# Fitting a nanobody to a helix and a strand edge

A lysine projects from a helix of the target, and the starting nanobody surrounds it with aromatic rings and acidic side chains. Nearby, CDR3 runs along the edge of a target strand. The target is a dinitrogenase iron-molybdenum cofactor biosynthesis domain-containing protein from the TACK group of archaea.

Target sequence: MGVTVRVAIPTKVPGGLRGEVDEVFSRAPVFTIVDMNDDEPGKVTIIENAAASFSHGAGPVSVKILSDNHVELLLAPEIGVGTSTLLEELGIRYVKVEEGAKVSKLLRELK

Starting nanobody: QVQLVESGGGSVQAGGSLRLSCAASGKEFSLYMMGWFRQAPGKEREGVAALFVDDGETYYADSVKGRFTVSLDNAKNTVYLQMNSLKPEDTALYYCAAQYQTGIGGGYTRRRTYWGQGTQVTVSA

Predicted complex (target, then binder):
Amino acid sequence: MGVTVRVAIPTKVPGGLRGEVDEVFSRAPVFTIVDMNDDEPGKVTIIENAAASFSHGAGPVSVKILSDNHVELLLAPEIGVGTSTLLEELGIRYVKVEEGAKVSKLLRELK
Amino acid sequence: QVQLVESGGGSVQAGGSLRLSCAASGKEFSLYMMGWFRQAPGKEREGVAALFVDDGETYYADSVKGRFTVSLDNAKNTVYLQMNSLKPEDTALYYCAAQYQTGIGGGYTRRRTYWGQGTQVTVSA
Repeated sequence: MGVTVRVAIPTKVPGGLRGEVDEVFSRAPVFTIVDMNDDEPGKVTIIENAAASFSHGAGPVSVKILSDNHVELLLAPEIGVGTSTLLEELGIRYVKVEEGAKVSKLLRELK
Repeated sequence: QVQLVESGGGSVQAGGSLRLSCAASGKEFSLYMMGWFRQAPGKEREGVAALFVDDGETYYADSVKGRFTVSLDNAKNTVYLQMNSLKPEDTALYYCAAQYQTGIGGGYTRRRTYWGQGTQVTVSA
């Protein structure tokens, strides 16, 4: 059996595999969370981002949401240094991707 | 069906206090997060306070830290917002919000935020 990896992608509404990466991780309207099995997408969960409307502190709340959902990999545009540090402390890997990219295409390109 | 019922809004002079409450009903699943958001005229809705049910972690907007306290009576599924040292700039429509722990069905699941109708808080100079 292959390796299962839980991936999160900040996405524009409505999210999902056909959705597009949003420009800001912590303020994205939704997170698309995908269980990857042997490089194939399985279960997809779309979570509304409660942190999106906080003027400050959206980063820590967004990271908590990912951690609570057992995310292992974040695919997002640029993130701040403070957010990067929190992800490292929680063992969540980060890979930079371009805003507007299709989620399904990014997942096919995972190594 | 999920229902969020807010109460406790009203008018108060600057320096005063108000306590908002929000009772959640209608879902079999347990709560994940409850929070308070506000919208002043001409502004975008902003987060005020959030409480995560499992670990009790709380988060506050910088503008309300030290003045507002969010708490939960888990037995009643009711979140409170104690607002002290109120300022005219706290005047807004305050919304309760909730996210539930949901069971995950087949290959696609959506976890939504549920919103109350809002309760008005007005702080006069």

All structures and binding outcomes here are computed, with no affinity measurement behind them.

Each round alters the working design, the best so far, and its mutations are dropped unless they improve on it. Numbering is sequential along each chain rather than by an antibody scheme. Residues belong to the nanobody unless identified as the target's.

## The charged side of the helix

Problem 1. In CDR2, E57 lies against the lysine, target K64, and forms a salt bridge with it. What does E57->A do?

Solution. Predicted affinity is higher, and A57 enters the working design. Alanine only grazes target K64. D55 already pairs with that lysine, so a second acid may cost more in desolvation and repulsion than it returns.

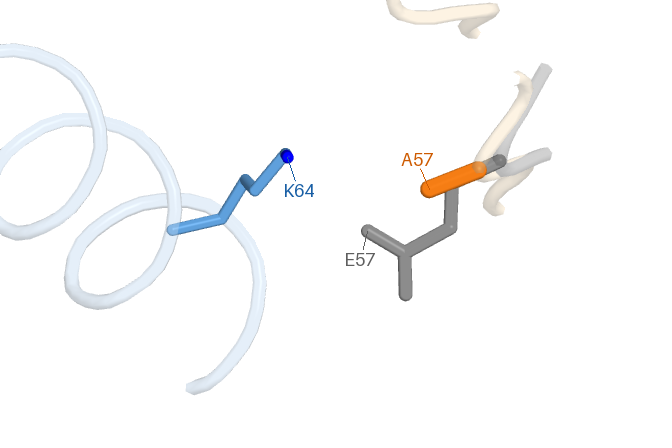
E57->A beside target K64, with the old side chain gray, the new one orange and the target blue. Only one of the repeated predictions is pictured each time, with dashes for its possible hydrogen bonds; the text follows the consensus of the predictions, so the two can differ.

Problem 2. In CDR1, Y32 rests against target D68 and hydrogen-bonds to it. How does Y32->Q fare?

Solution. The mutation is expected to hurt. Glutamine hardly reaches target D68, and the nanobody's D54 now sits near that like charge. Either change may contribute in this setting.

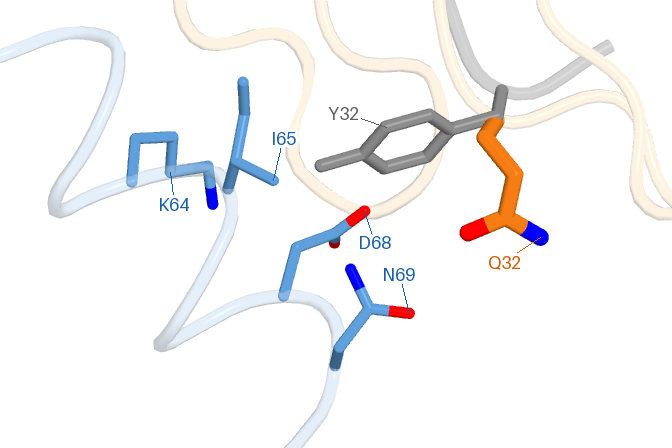
Y32->Q with target K64, I65, D68 and N69.

## The strand edge and its flanks

Problem 3. In CDR3, Q101 has no lasting target contact, while R110 touches target I46 and hydrogen-bonds to the backbone of target P14. What follows from Q101->R/R110->Y?

Solution. The pair is predicted to stabilize the complex, and both mutations are kept. Y110 lies across target I46 and E48 and hydrogen-bonds to the glutamate, while G107 loses its backbone bond to target V44. R101 finds no steady partner, making tyrosine the likelier contributor, though neither is tested alone.

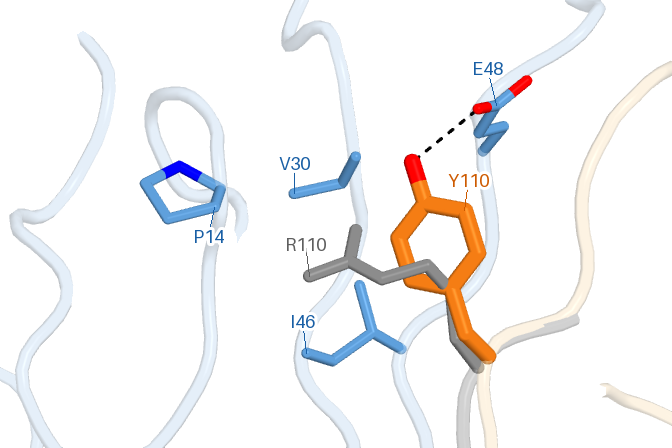
R110->Y with target P14, V30, I46 and E48.

Problem 4. D55 forms a salt bridge with target K64. Y108 contacts target G16, V44 and I46 and hydrogen-bonds to the backbone of target L17. What happens with D55->Y/Y108->V?

Solution. Predicted affinity is much lower. The nanobody cannot be placed reliably, so there are no new contacts to interpret. Losing the salt bridge is a plausible cause, but the two mutations cannot be separated.

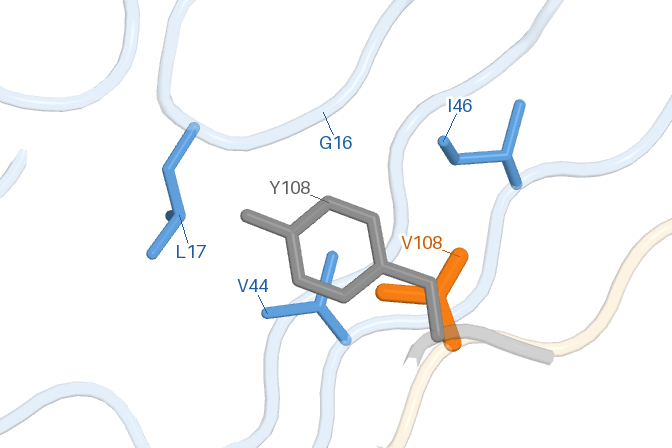
Y108->V with target G16, L17, V44 and I46.

Problem 5. Y32 offers target D68 both a contact surface and a hydrogen bond. Where does Y32->S leave the complex?

Solution. It is predicted to be less stable. Serine still hydrogen-bonds to target D68, but the ring contact is gone and D54 again approaches that acid. A hydroxyl alone apparently does not replace tyrosine here.

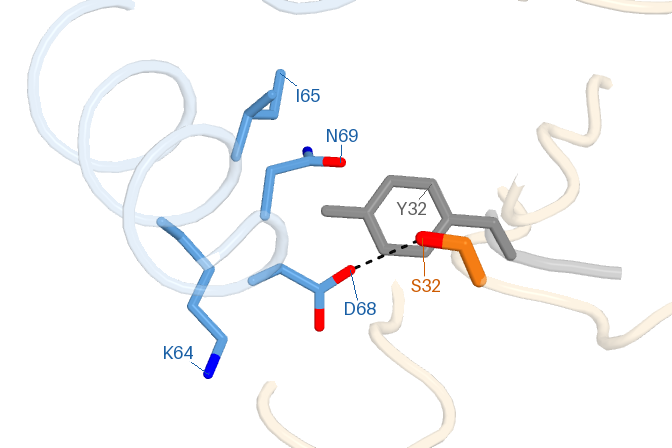
Y32->S with target K64, I65, D68 and N69.

Problem 6. Y59 leans on target P60, V61 and K64, while Y108 reaches target G16, L17, V44 and I46. What is the effect of Y59->W/Y108->A?

Solution. Predicted affinity is about level. W59 contacts target F54, H56 and V61, and A108 just brushes target V44. The ring at 108 may be dispensable, although tryptophan could be offsetting its loss.

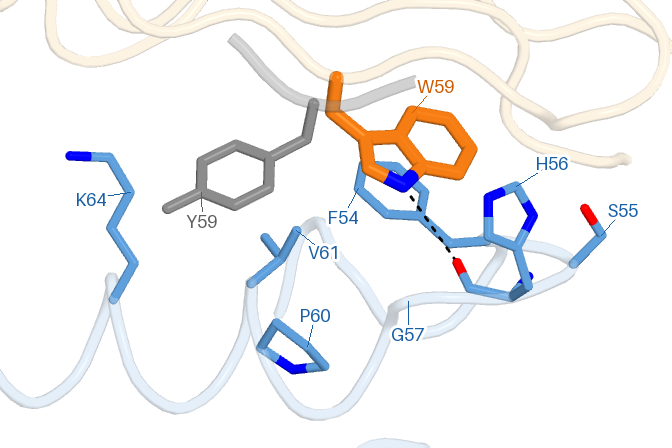
Y59->W with target F54, H56, P60, V61 and K64.

Problem 7. Q99 hydrogen-bonds to the backbone of target E48. T109 pairs its backbone with target V44 and I46 and touches target T45. What comes of Q99->H/T109->Y?

Solution. Together they are expected to hurt badly. H99 contacts target A50, Y109 only skims target I47 and N69, and the hydrogen bonds at both positions disappear. Disrupted strand pairing is a likely reason: a side-chain change can displace the backbone that makes the bonds. Either mutation could be responsible.

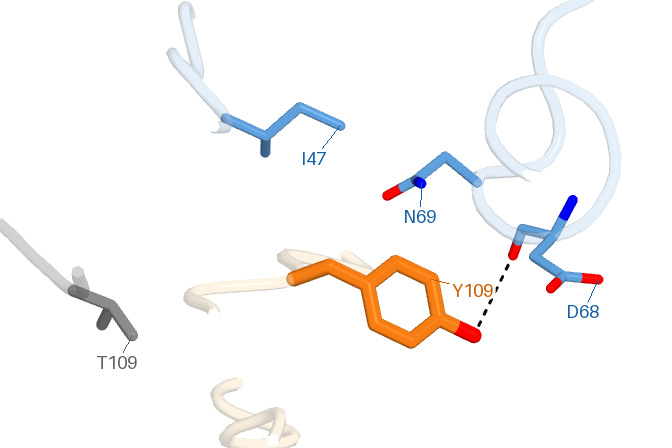
T109->Y with target I47, D68 and N69, the old binder laid onto the new pose.

## The aromatic contacts

Problem 8. F52 sits against target V61, K64 and I65. What does adding a hydroxyl through F52->Y do?

Solution. It is predicted to destabilize the complex greatly, and no dependable binding arrangement emerges. Valine, isoleucine and the hydrocarbon stem of lysine form a nonpolar patch, where a hydroxyl may lack room or a partner.

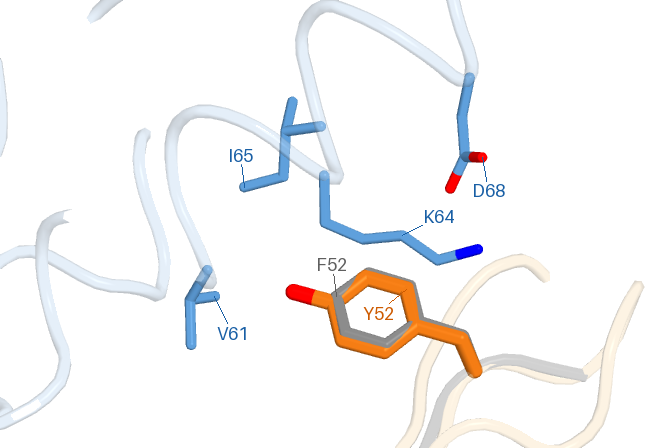
F52->Y with target V61, K64, I65 and D68, the variant laid onto the earlier design's pose.

Problem 9. Y59 covers target P60, V61 and K64. How does Y59->L compare?

Solution. Little changes in predicted affinity. Leucine retains target V61 and picks up target F54 and G57, suggesting that this position can trade one set of nonpolar contacts for another.

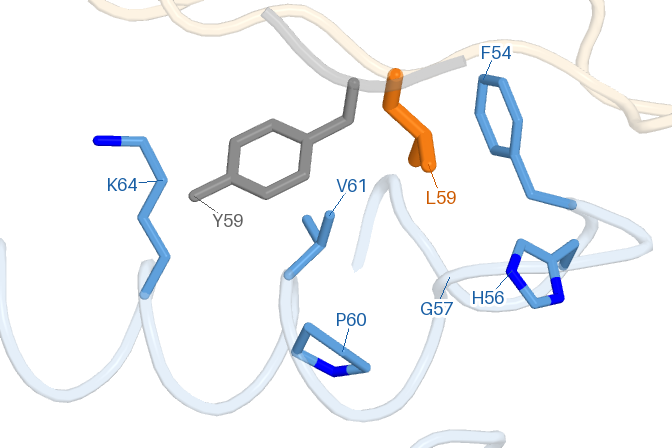
Y59->L with target F54, G57, P60, V61 and K64.

Problem 10. Y32 touches and hydrogen-bonds to target D68. Y110 does the same with target E48 and also contacts target I46. What about Y32->N/Y110->V?

Solution. Predicted affinity falls sharply. N32 scarcely meets target D68 and N69, and V110 makes only glancing contact with target I46. The shorter side chains probably leave both target acids less well partnered, though each one's share is unknown.

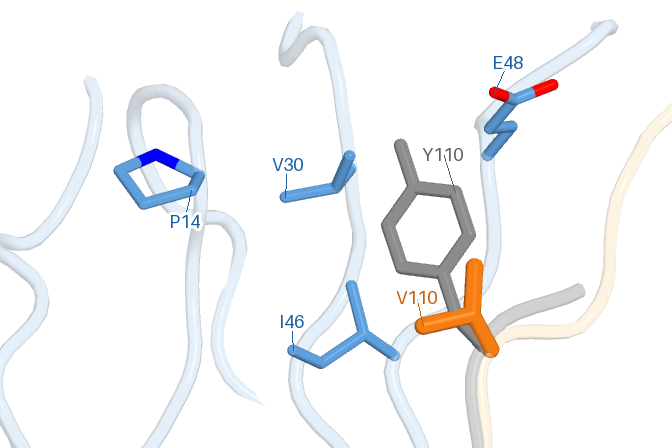
Y110->V with target P14, V30, I46 and E48.

Problem 11. F52->L puts a branched hydrocarbon in place of the ring lying on target V61, K64 and I65. How does the complex respond?

Solution. Strong destabilization is predicted, and the nanobody's placement becomes uncertain. Taken with round 8, this suggests that the patch selects for phenylalanine's size and flat shape as well as its nonpolar character.

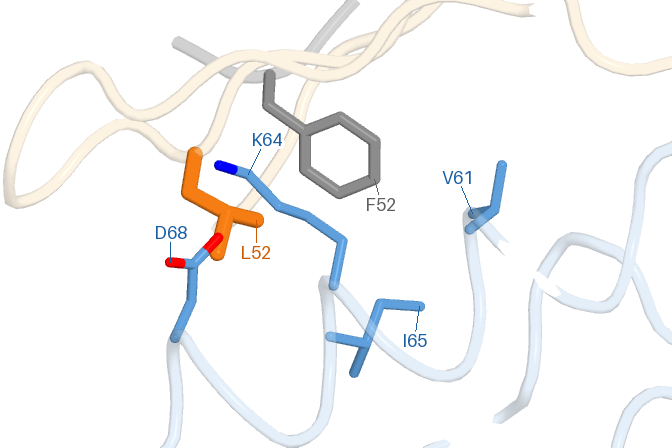
F52->L with target V61, K64, I65 and D68.

## The end of CDR3 and the helix

Problem 12. In the working design, T113 hydrogen-bonds through its backbone to target E48. What does T113->I bring?

Solution. It is expected to help, and I113 is carried forward. Isoleucine preserves the backbone bond and settles against target E48 and A50. The added nonpolar contact probably accounts for the gain, which comes even as Y108 lets go of target G16 and L17.

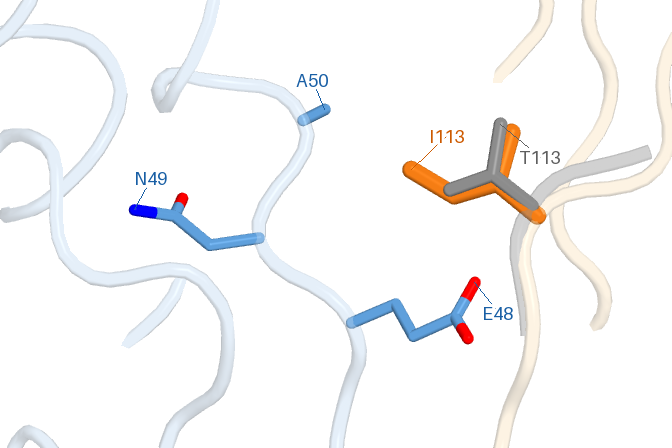
T113->I with target E48, N49 and A50.

Problem 13. F52 contacts target V61, K64 and I65, and I113 contacts target E48 and A50. How does F52->Y/I113->M turn out?

Solution. Predicted affinity is lower. Y52 holds only target K64, while M113 keeps the backbone bond and target A50 but no longer rests against target E48. Poorer helix packing would agree with round 8, although methionine may also affect the result.

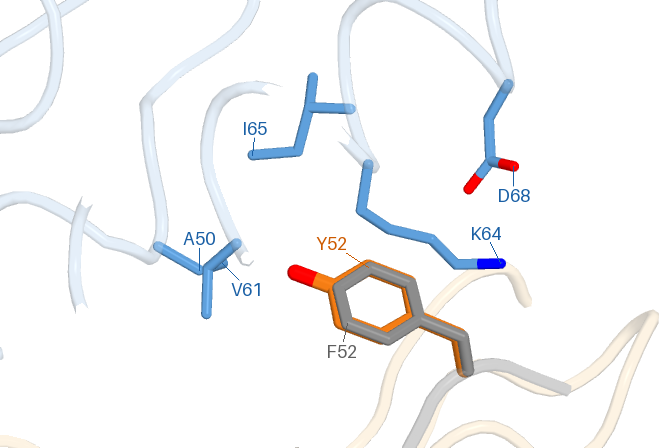
F52->Y with target A50, V61, K64, I65 and D68.

Problem 14. Y32 still touches and hydrogen-bonds to target D68, while G107 has no persistent contact. What results from Y32->Q/G107->D?

Solution. The pair is expected to make little difference. Q32 hydrogen-bonds to target N69, D107 gains no steady partner, and D54 again nears target D68. The new bond, absent in round 2, may compensate for the ring, but both the background and the accompanying mutation complicate that comparison.

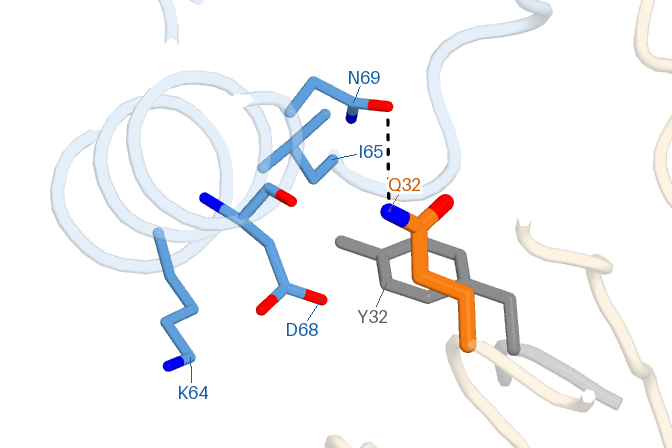
Y32->Q with target K64, I65, D68 and N69.

## Side chains along CDR3 and CDR1

Problem 15. Y108 now contacts only target V44. What does Y108->L change?

Solution. Predicted stability stays about the same. Leucine makes no sustained contact, and T109 loses its backbone bond to target V44. This end of the strand pairing seems to tolerate some loosening.

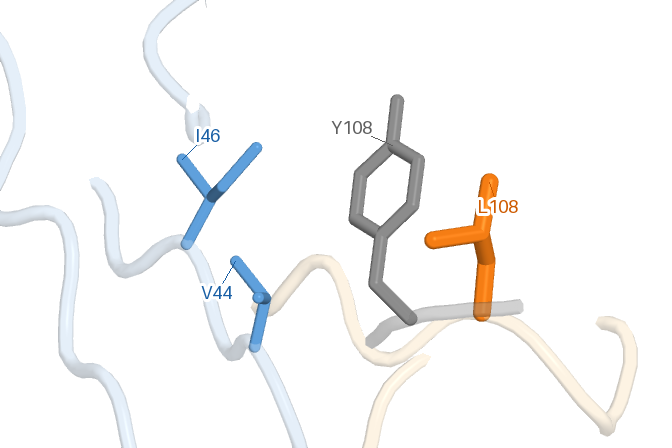
Y108->L with target V44 and I46.

Problem 16. R111 pairs its backbone with target I46 and E48, lies against target I47 and hydrogen-bonds to target N69. How does R111->L fare?

Solution. It is expected neither to help nor to hurt. Leucine keeps the backbone bonds and the contact with target I47, which may be this position's main work. The bond to target N69 goes and Y110 releases target E48, while Y108 regains target G16 and L17.

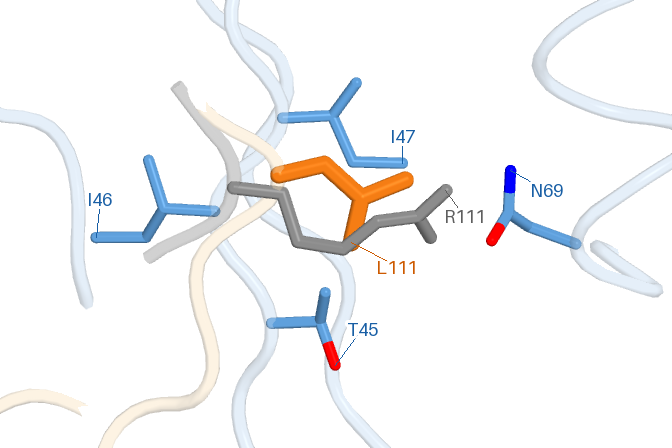
R111->L with target T45, I46, I47 and N69.

Problem 17. S30 in CDR1 has no regular contact with the target. What follows from S30->G?

Solution. Predicted affinity is essentially unchanged. Glycine also stays clear of the target, and any extra loop flexibility appears to matter little.

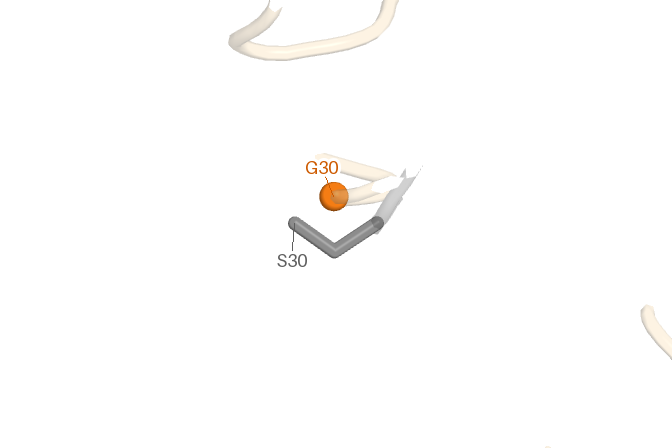
S30->G, with no target residue close enough to be drawn.

## The whole interface

The best design carries E57->A/Q101->R/R110->Y/T113->I. Its predicted affinity is much higher than the starting nanobody's, and its interface is modelled with confidence.

Final sequence: QVQLVESGGGSVQAGGSLRLSCAASGKEFSLYMMGWFRQAPGKEREGVAALFVDDGATYYADSVKGRFTVSLDNAKNTVYLQMNSLKPEDTALYYCAAQYRTGIGGGYTYRRIYWGQGTQVTVSA

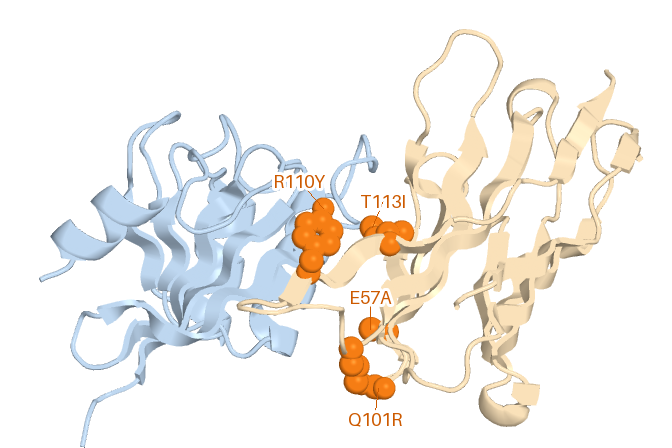
The final complex, with the target pale blue, the binder pale orange and the side chains that differ from the start as orange spheres.

What does this target want from a binder? On the helix, the predictions favor phenylalanine at 52 against target V61, K64 and I65. They favor alanine over glutamate at 57, with D55 left to supply the salt bridge to target K64. Tyrosine at 32 suits target D68, although glutamine is tolerated in one combination.

Along the strand, they favor a CDR3 whose backbone at 109 and 111 pairs with target V44, I46 and E48. Around target E48, the preferred design has a hydrogen bond from Q99, a branched nonpolar side chain at 113 and a hydrogen-bonding aromatic at 110, the last introduced together with R101. Positions 59, 108 and 111 each accept leucine, and position 30 accepts glycine, without predicted gain.

The predictions argue against tyrosine or leucine at 52 and against simply shrinking Y32. Paired mutations also warn, with less certain attribution, against giving up the D55 salt bridge, shortening Y110, or placing bulky rings at 99 and 109 where they may disturb the strand pairing.